The target was ferredoxin from Nostocales.

Target sequence: MGNIKFVKENKEVIAADGANLRLKALENGIDIYKIWGKMMNCGGYGQCGTCIVEIVEGRENLSPPTEVENRLLKKKPANYRLACQTLVNGPVSVVTKP

Starting minibinder sequence: GKLSEEEQKKYFDDFWDYLRENRDEISEEKFDRLFRRFVRFFAENGSDDFEWYFGDEEDFEETYRIFRRIFWRKFRERFLQ

Predicted starting complex, target first:
Amino acid sequence: MGNIKFVKENKEVIAADGANLRLKALENGIDIYKIWGKMMNCGGYGQCGTCIVEIVEGRENLSPPTEVENRLLKKKPANYRLACQTLVNGPVSVVTKP
Amino acid sequence: GKLSEEEQKKYFDDFWDYLRENRDEISEEKFDRLFRRFVRFFAENGSDDFEWYFGDEEDFEETYRIFRRIFWRKFRERFLQ
Repeated sequence: MGNIKFVKENKEVIAADGANLRLKALENGIDIYKIWGKMMNCGGYGQCGTCIVEIVEGRENLSPPTEVENRLLKKKPANYRLACQTLVNGPVSVVTKP
Repeated sequence: GKLSEEEQKKYFDDFWDYLRENRDEISEEKFDRLFRRFVRFFAENGSDDFEWYFGDEEDFEETYRIFRRIFWRKFRERFLQ
């Protein structure tokens, strides 16, 4: 069990191990999409690369980057993840729309 | 300059309305031409949002194909069978 801290929103969310970061953000009213992403996102299926977040603390508590993430985020900083591909297994601090 | 978030939404809505009104005339090939022009318009007049997702021109075609596939599917699901 671990806290997900959404830094910009100053909000903490409790998540059971294995929780999907995108779903936890959306369930708690956390806006993770810019306008293009709001209109064009794939629904969390890992096809579009629009659910981008930055992990600023607790990266070791997350599931490993997926092959999809390696492909779609190849030109983004190494601490960026796709929220739909990220499972939370401990404390983490997340910046939305980095 | 750049489009406001409100202006971007309006352009999306207008494009969507055009597709809906002309859906019987839009083949996949025609959709590709229309969507590419729409995307290029945002590239020339868009905001930080567009640059954020599309990145550099080096990867434009790859990124374009991803979003074309998604938007084409949404169009088909909503207006075609």

None of these binders was made or assayed, so all structures and outcomes are computed predictions.

## Variant 1: Y53W

Carrying Y53W, the modelled complex appeared about as stable as that of the starting design, the first incumbent. In binder helix 3, Tyr53 had touched target Lys34, Trp36, Gly37, Thr50 and Ile52 and hydrogen-bonded to the Thr50 backbone. Tryptophan lay against target Cys48 instead. New salt bridges elsewhere may have offset the losses, and the incumbent stayed.

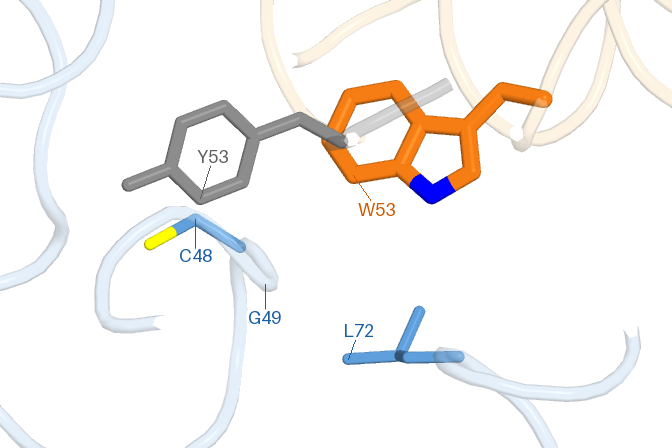
Y53W, with the old binder overlaid on the new pose, showing the old side chain in gray, the new in orange, and target Cys48, Gly49 and Leu72 in blue. Dashes in these pictures mark polar contacts in a single prediction; the discussion ignores those that don't recur across predictions.

## Variant 2: F12Q/D49E/Y53H/F67V

Introducing F12Q/D49E/Y53H/F67V gave looser predicted binding than the incumbent's. Binder Phe12, Tyr53 and Phe67 had all rested against target Trp36, and binder Asp49 against target Lys34. No reliable pose emerged. Stripping hydrophobic cover from Trp36 was a plausible cause, but no single substitution could be blamed.

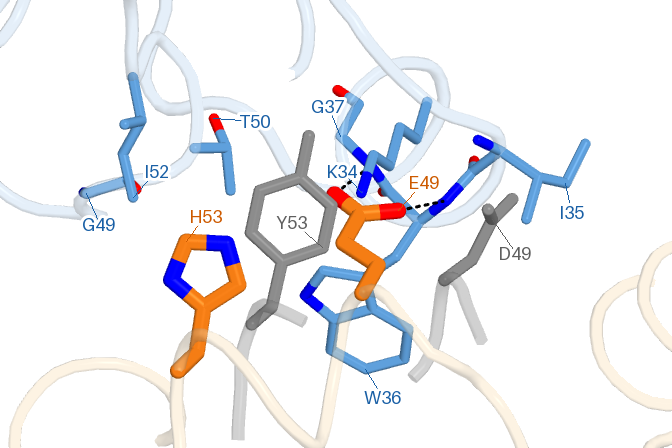
Y53H and D49E, with target residues including Lys34, Trp36 and Thr50.

## Variant 3: F71V

With F71V engineered in, the binder was predicted to be an essentially unchanged partner for the target. In binder helix 4, valine touched target Met40 just as phenylalanine had, suggesting that this contact did not require a ring. The incumbent kept Phe71.

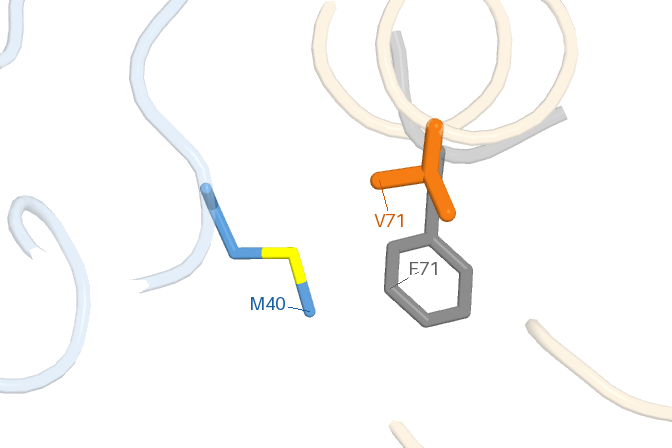
F71V beside target Met40.

## Variant 4: Y53W/K74L

The binder with Y53W/K74L was expected to bind about as avidly as the incumbent. Tryptophan gave up most of Tyr53's contacts but met target Ile52 and Leu72, perhaps an even trade. Binder position 74, in helix 4, only grazed the target with either side chain. Neither substitution was kept.

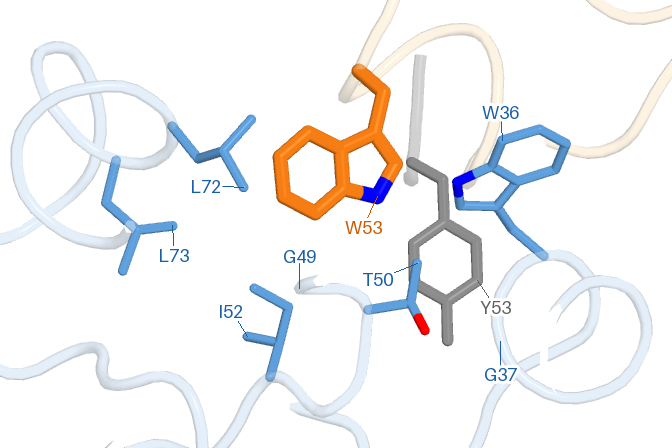
Y53W, with target residues including Trp36, Ile52 and Leu72.

## Variant 5: W52Y

With W52Y, the binder appeared to hold the target more tightly in the model. Like tryptophan, this helix 3 tyrosine touched target Lys34, Ile52 and Pro98 and made a backbone hydrogen bond to Lys76, but it exchanged target Tyr80 for Lys97.

The smaller ring may have let the binder settle differently around target Trp36, which gained binder Phe38 and a backbone hydrogen bond from binder Asp49 while losing binder Phe50. This variant became the incumbent.

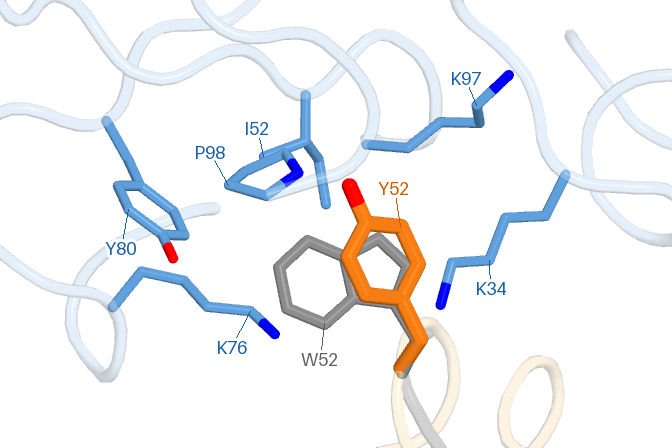
W52Y among target Lys34, Ile52, Lys76, Tyr80, Lys97 and Pro98.

## Variant 6: F67L

Carrying F67L, the complex was computed to be less stable than the incumbent's. From binder helix 4, Phe67 had spanned target Trp36, Met40 and Thr50. Leucine is hydrophobic but lacks a broad, flat face, so it may have filled this space poorly. The pose was too uncertain to confirm that.

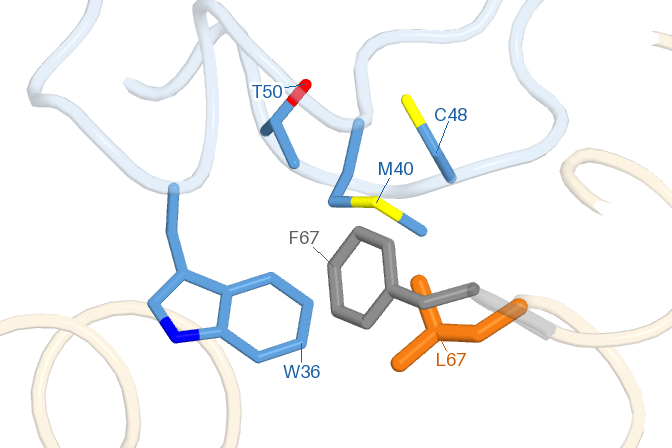
F67L with target Trp36, Met40, Cys48 and Thr50.

## Variant 7: L34I/F42I/D59E/T63R

Introducing L34I/F42I/D59E/T63R tightened predicted binding. In binder helix 4, Thr63 had made no lasting contact, whereas the longer arginine reached target Leu72 and hydrogen-bonded to its backbone. Binder Glu59 still touched target Lys75 but lacked the aspartate's salt bridge.

In binder helix 2, position 42 lost its contact with target Trp36, and position 34 remained out of steady contact. The arginine offered a possible explanation, but its effect was never isolated. All four substitutions passed into the new incumbent.

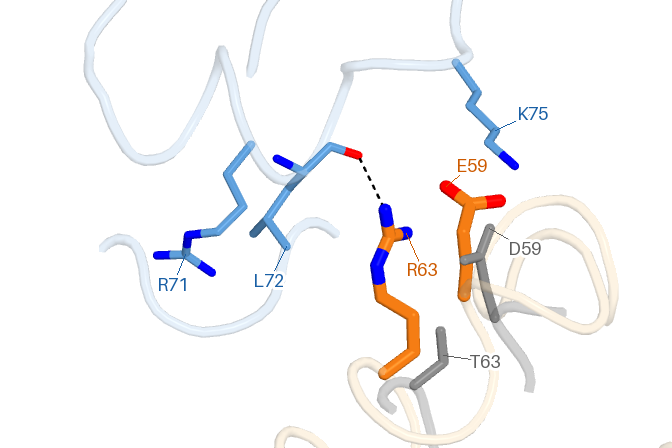
D59E and T63R near target Arg71, Leu72 and Lys75.

## Variant 8: F54M/F71W

Engineering in F54M/F71W made the binder a looser predicted partner. In helix 3, Met54 preserved the phenylalanine's contact with target Trp36. Binder Trp71 still touched target Met40 and added packing and a backbone hydrogen bond at Met39. Although binder Ile70 lost target Cys48, other residues gained contacts, so the contacts did not readily explain the decline.

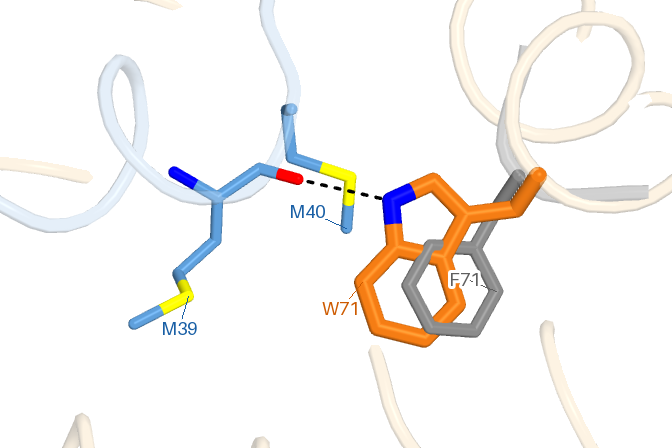
F71W beside target Met39 and Met40.

## Variant 9: Y52M/Y53W/D56M/F67Y

The binder with Y52M/Y53W/D56M/F67Y was expected to bind far less avidly than the incumbent. It replaced both helix 3 tyrosines, which had lain against target Lys34, and altered the ring next to target Met40. Methionine also could not reproduce the salt bridge from binder loop residue Asp56 to target Lys75. Without a dependable pose, the cause remained open.

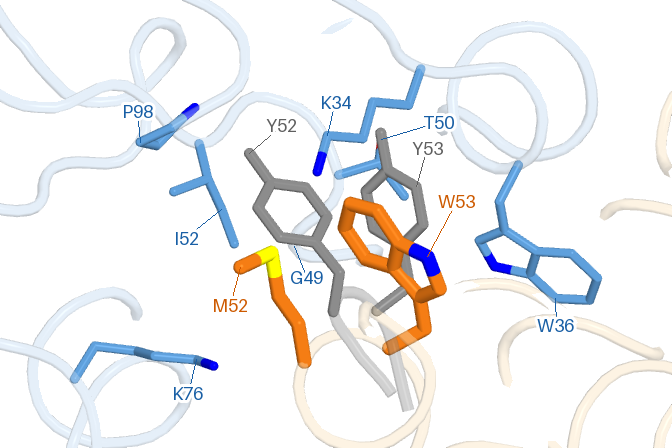
Y53W and Y52M, with target residues including Lys34, Trp36 and Ile52.

## Variant 10: F67Y

With F67Y alone, the modelled binder appeared to bind about as tightly as the incumbent. Tyrosine retained the contacts with target Trp36, Met40 and Thr50, suggesting that the site had room for a hydroxyl on the ring. The incumbent stayed.

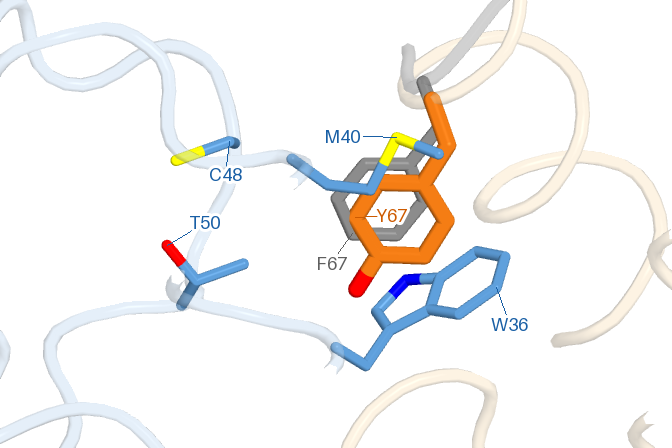
F67Y with target Trp36, Met40, Cys48 and Thr50.

## Variant 11: F67Q

Carrying F67Q, the predicted complex looked less stable than the incumbent's. Glutamine hydrogen-bonded to target Trp36 and still touched Met40, but lost the ring's packing against Trp36 and Thr50. A polar bond apparently did not repay the loss of aromatic surface.

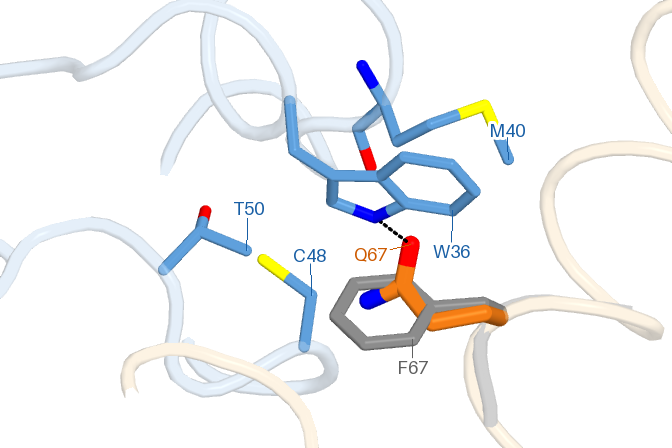
F67Q with target Trp36, Met40, Cys48 and Thr50.

## Variant 12: F12M/F67Y

Introducing F12M/F67Y produced far tighter predicted binding. In binder helix 1, Met12 kept the phenylalanine's contacts with target Trp36 and Met39 and traded Met40 for Ile35. Binder Tyr67 preserved the contacts of Phe67. Binder Phe38, Val39 and Ile42 closed onto target Trp36, although some packing at target Lys34 and Leu72 was lost.

Since F67Y alone had been neutral, the gain pointed to F12M, whether by itself or in concert with the tyrosine. Flexible methionine may have allowed helix 2 to approach more closely. Both substitutions entered the incumbent.

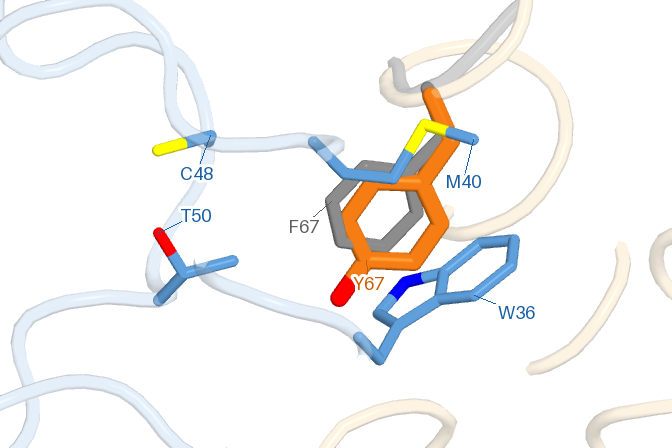
F67Y amid target Trp36, Met40, Cys48 and Thr50.

## Variant 13: R63V/I66R/Y67I/F71W

With R63V/I66R/Y67I/F71W built into helix 4, the binder was predicted to be a far looser partner. Valine's side chain could not replace the arginine's hydrogen bond to target Leu72. A charge arrived where binder Ile66 had touched target Cys48, and binder position 67 lost the ring that had met target Trp36. Any of these might have hurt, but no trustworthy pose was obtained.

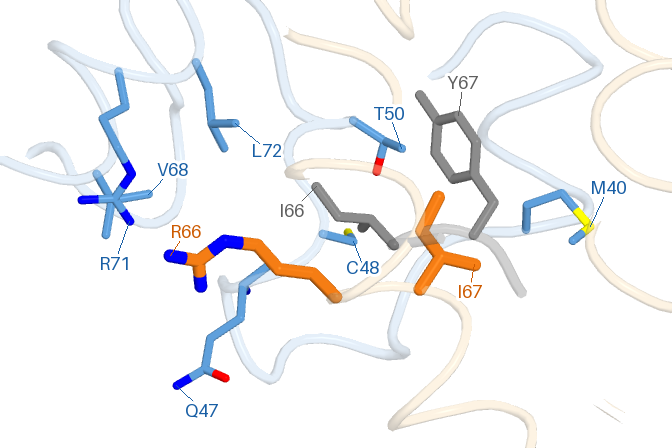
I66R and Y67I, with target residues including Met40, Cys48 and Arg71.

## Variant 14: Q8K/D14A

The binder with Q8K/D14A was expected to bind much less avidly than the incumbent. In helix 1, Lys8 touched target Ile35 as glutamine had, and binder position 14 made no steady contact in either form. The contacts did not account for so large a drop. Both substitutions made the binder's charge more positive, which may have suited this lysine-rich site poorly.

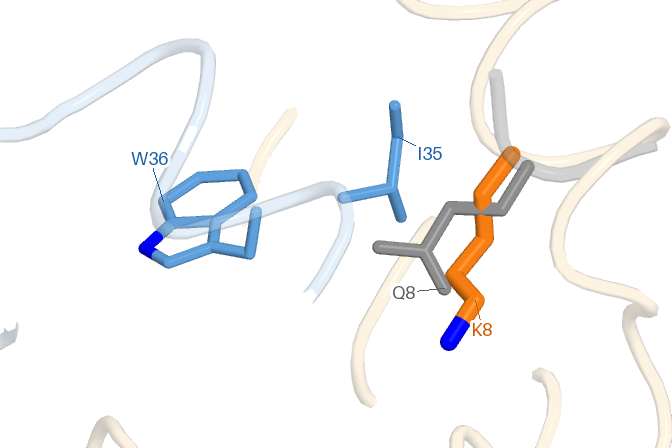
Q8K beside target Ile35 and Trp36.

## Variant 15: Q8L/D48Y/Y53H/I70Y

With Q8L/D48Y/Y53H/I70Y, the binder appeared in the calculation to bind far less tightly. Binder Gln8 had touched target Ile35, binder Asp48 target Lys34, and binder Ile70 target Cys42 and Cys48. Binder Tyr53 had lain against target Trp36 while hydrogen-bonding to the Lys34 backbone. The variant could not be placed reliably, leaving each substitution's share unknown.

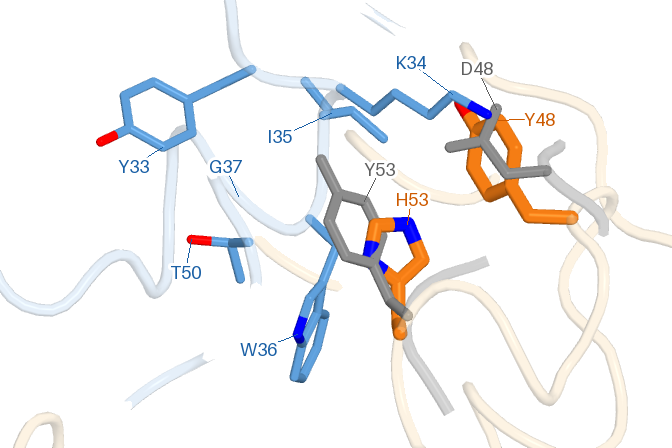
Y53H and D48Y, with target residues including Tyr33, Lys34 and Trp36.

## Variant 16: Y53L

Carrying Y53L, the modelled complex appeared far less stable than the incumbent's. Leucine kept only target Trp36, losing the packing against Lys34, Gly37 and Thr50 and the hydrogen bond to the Lys34 backbone. Neighbouring binder Tyr52 also let go of target Lys76 and Lys97. The ring and hydroxyl of Tyr53 had probably helped to seat helix 3.

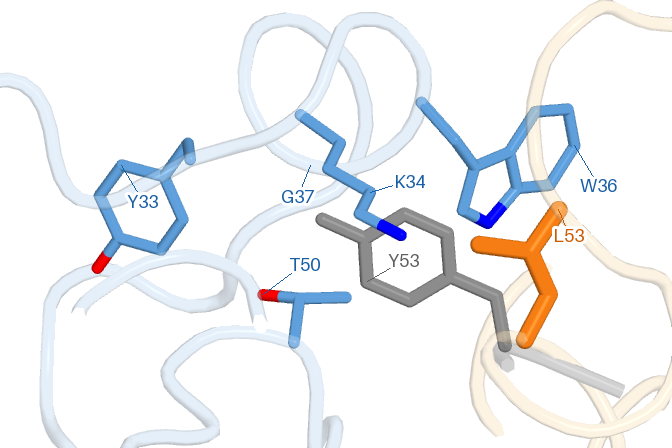
Y53L with target Tyr33, Lys34, Trp36, Gly37 and Thr50.

## The final design

The best design was variant 12, which carried F12M/L34I/F42I/W52Y/D59E/T63R/F67Y and was predicted to bind far better than the start.

Final sequence: GKLSEEEQKKYMDDFWDYLRENRDEISEEKFDRIFRRFVRFIAENGSDDFEYYFGDEEEFEERYRIYRRIFWRKFRERFLQ

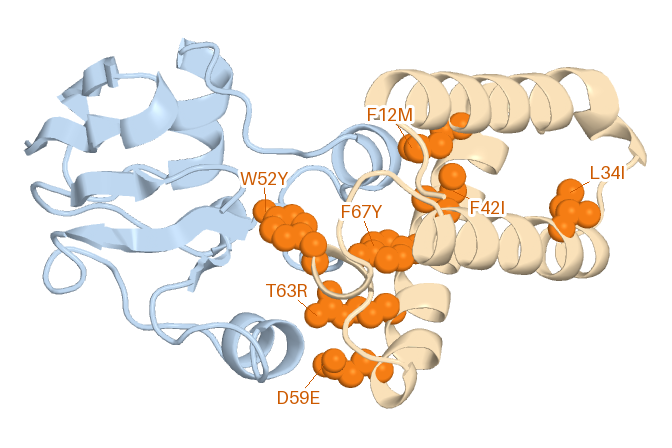
The final complex, with the target in pale blue, the binder in pale orange and side chains that differ from the start as orange spheres.

## What the target wanted

The predictions favored a hydrophobic enclosure around target Trp36, Met39 and Met40, with methionine at binder position 12 and support from binder Phe38, Val39, Ile42 and Phe54. Binder position 67 did best with phenylalanine or tyrosine, and position 52 preferred tyrosine to tryptophan. At position 53, tyrosine supplied both packing and a hydrogen bond, though tryptophan was tolerated in the starting design, as was valine at 71.

Around this core, the favored binder set Ile66 and Ile70 against target Cys48, Arg63 against the target's Leu72 backbone, and acidic residues against target Arg71 and Lys75, although none was tested singly. The predictions argued against leucine at binder position 53, leucine or glutamine at 67 and, more tentatively, added positive charge in helix 1.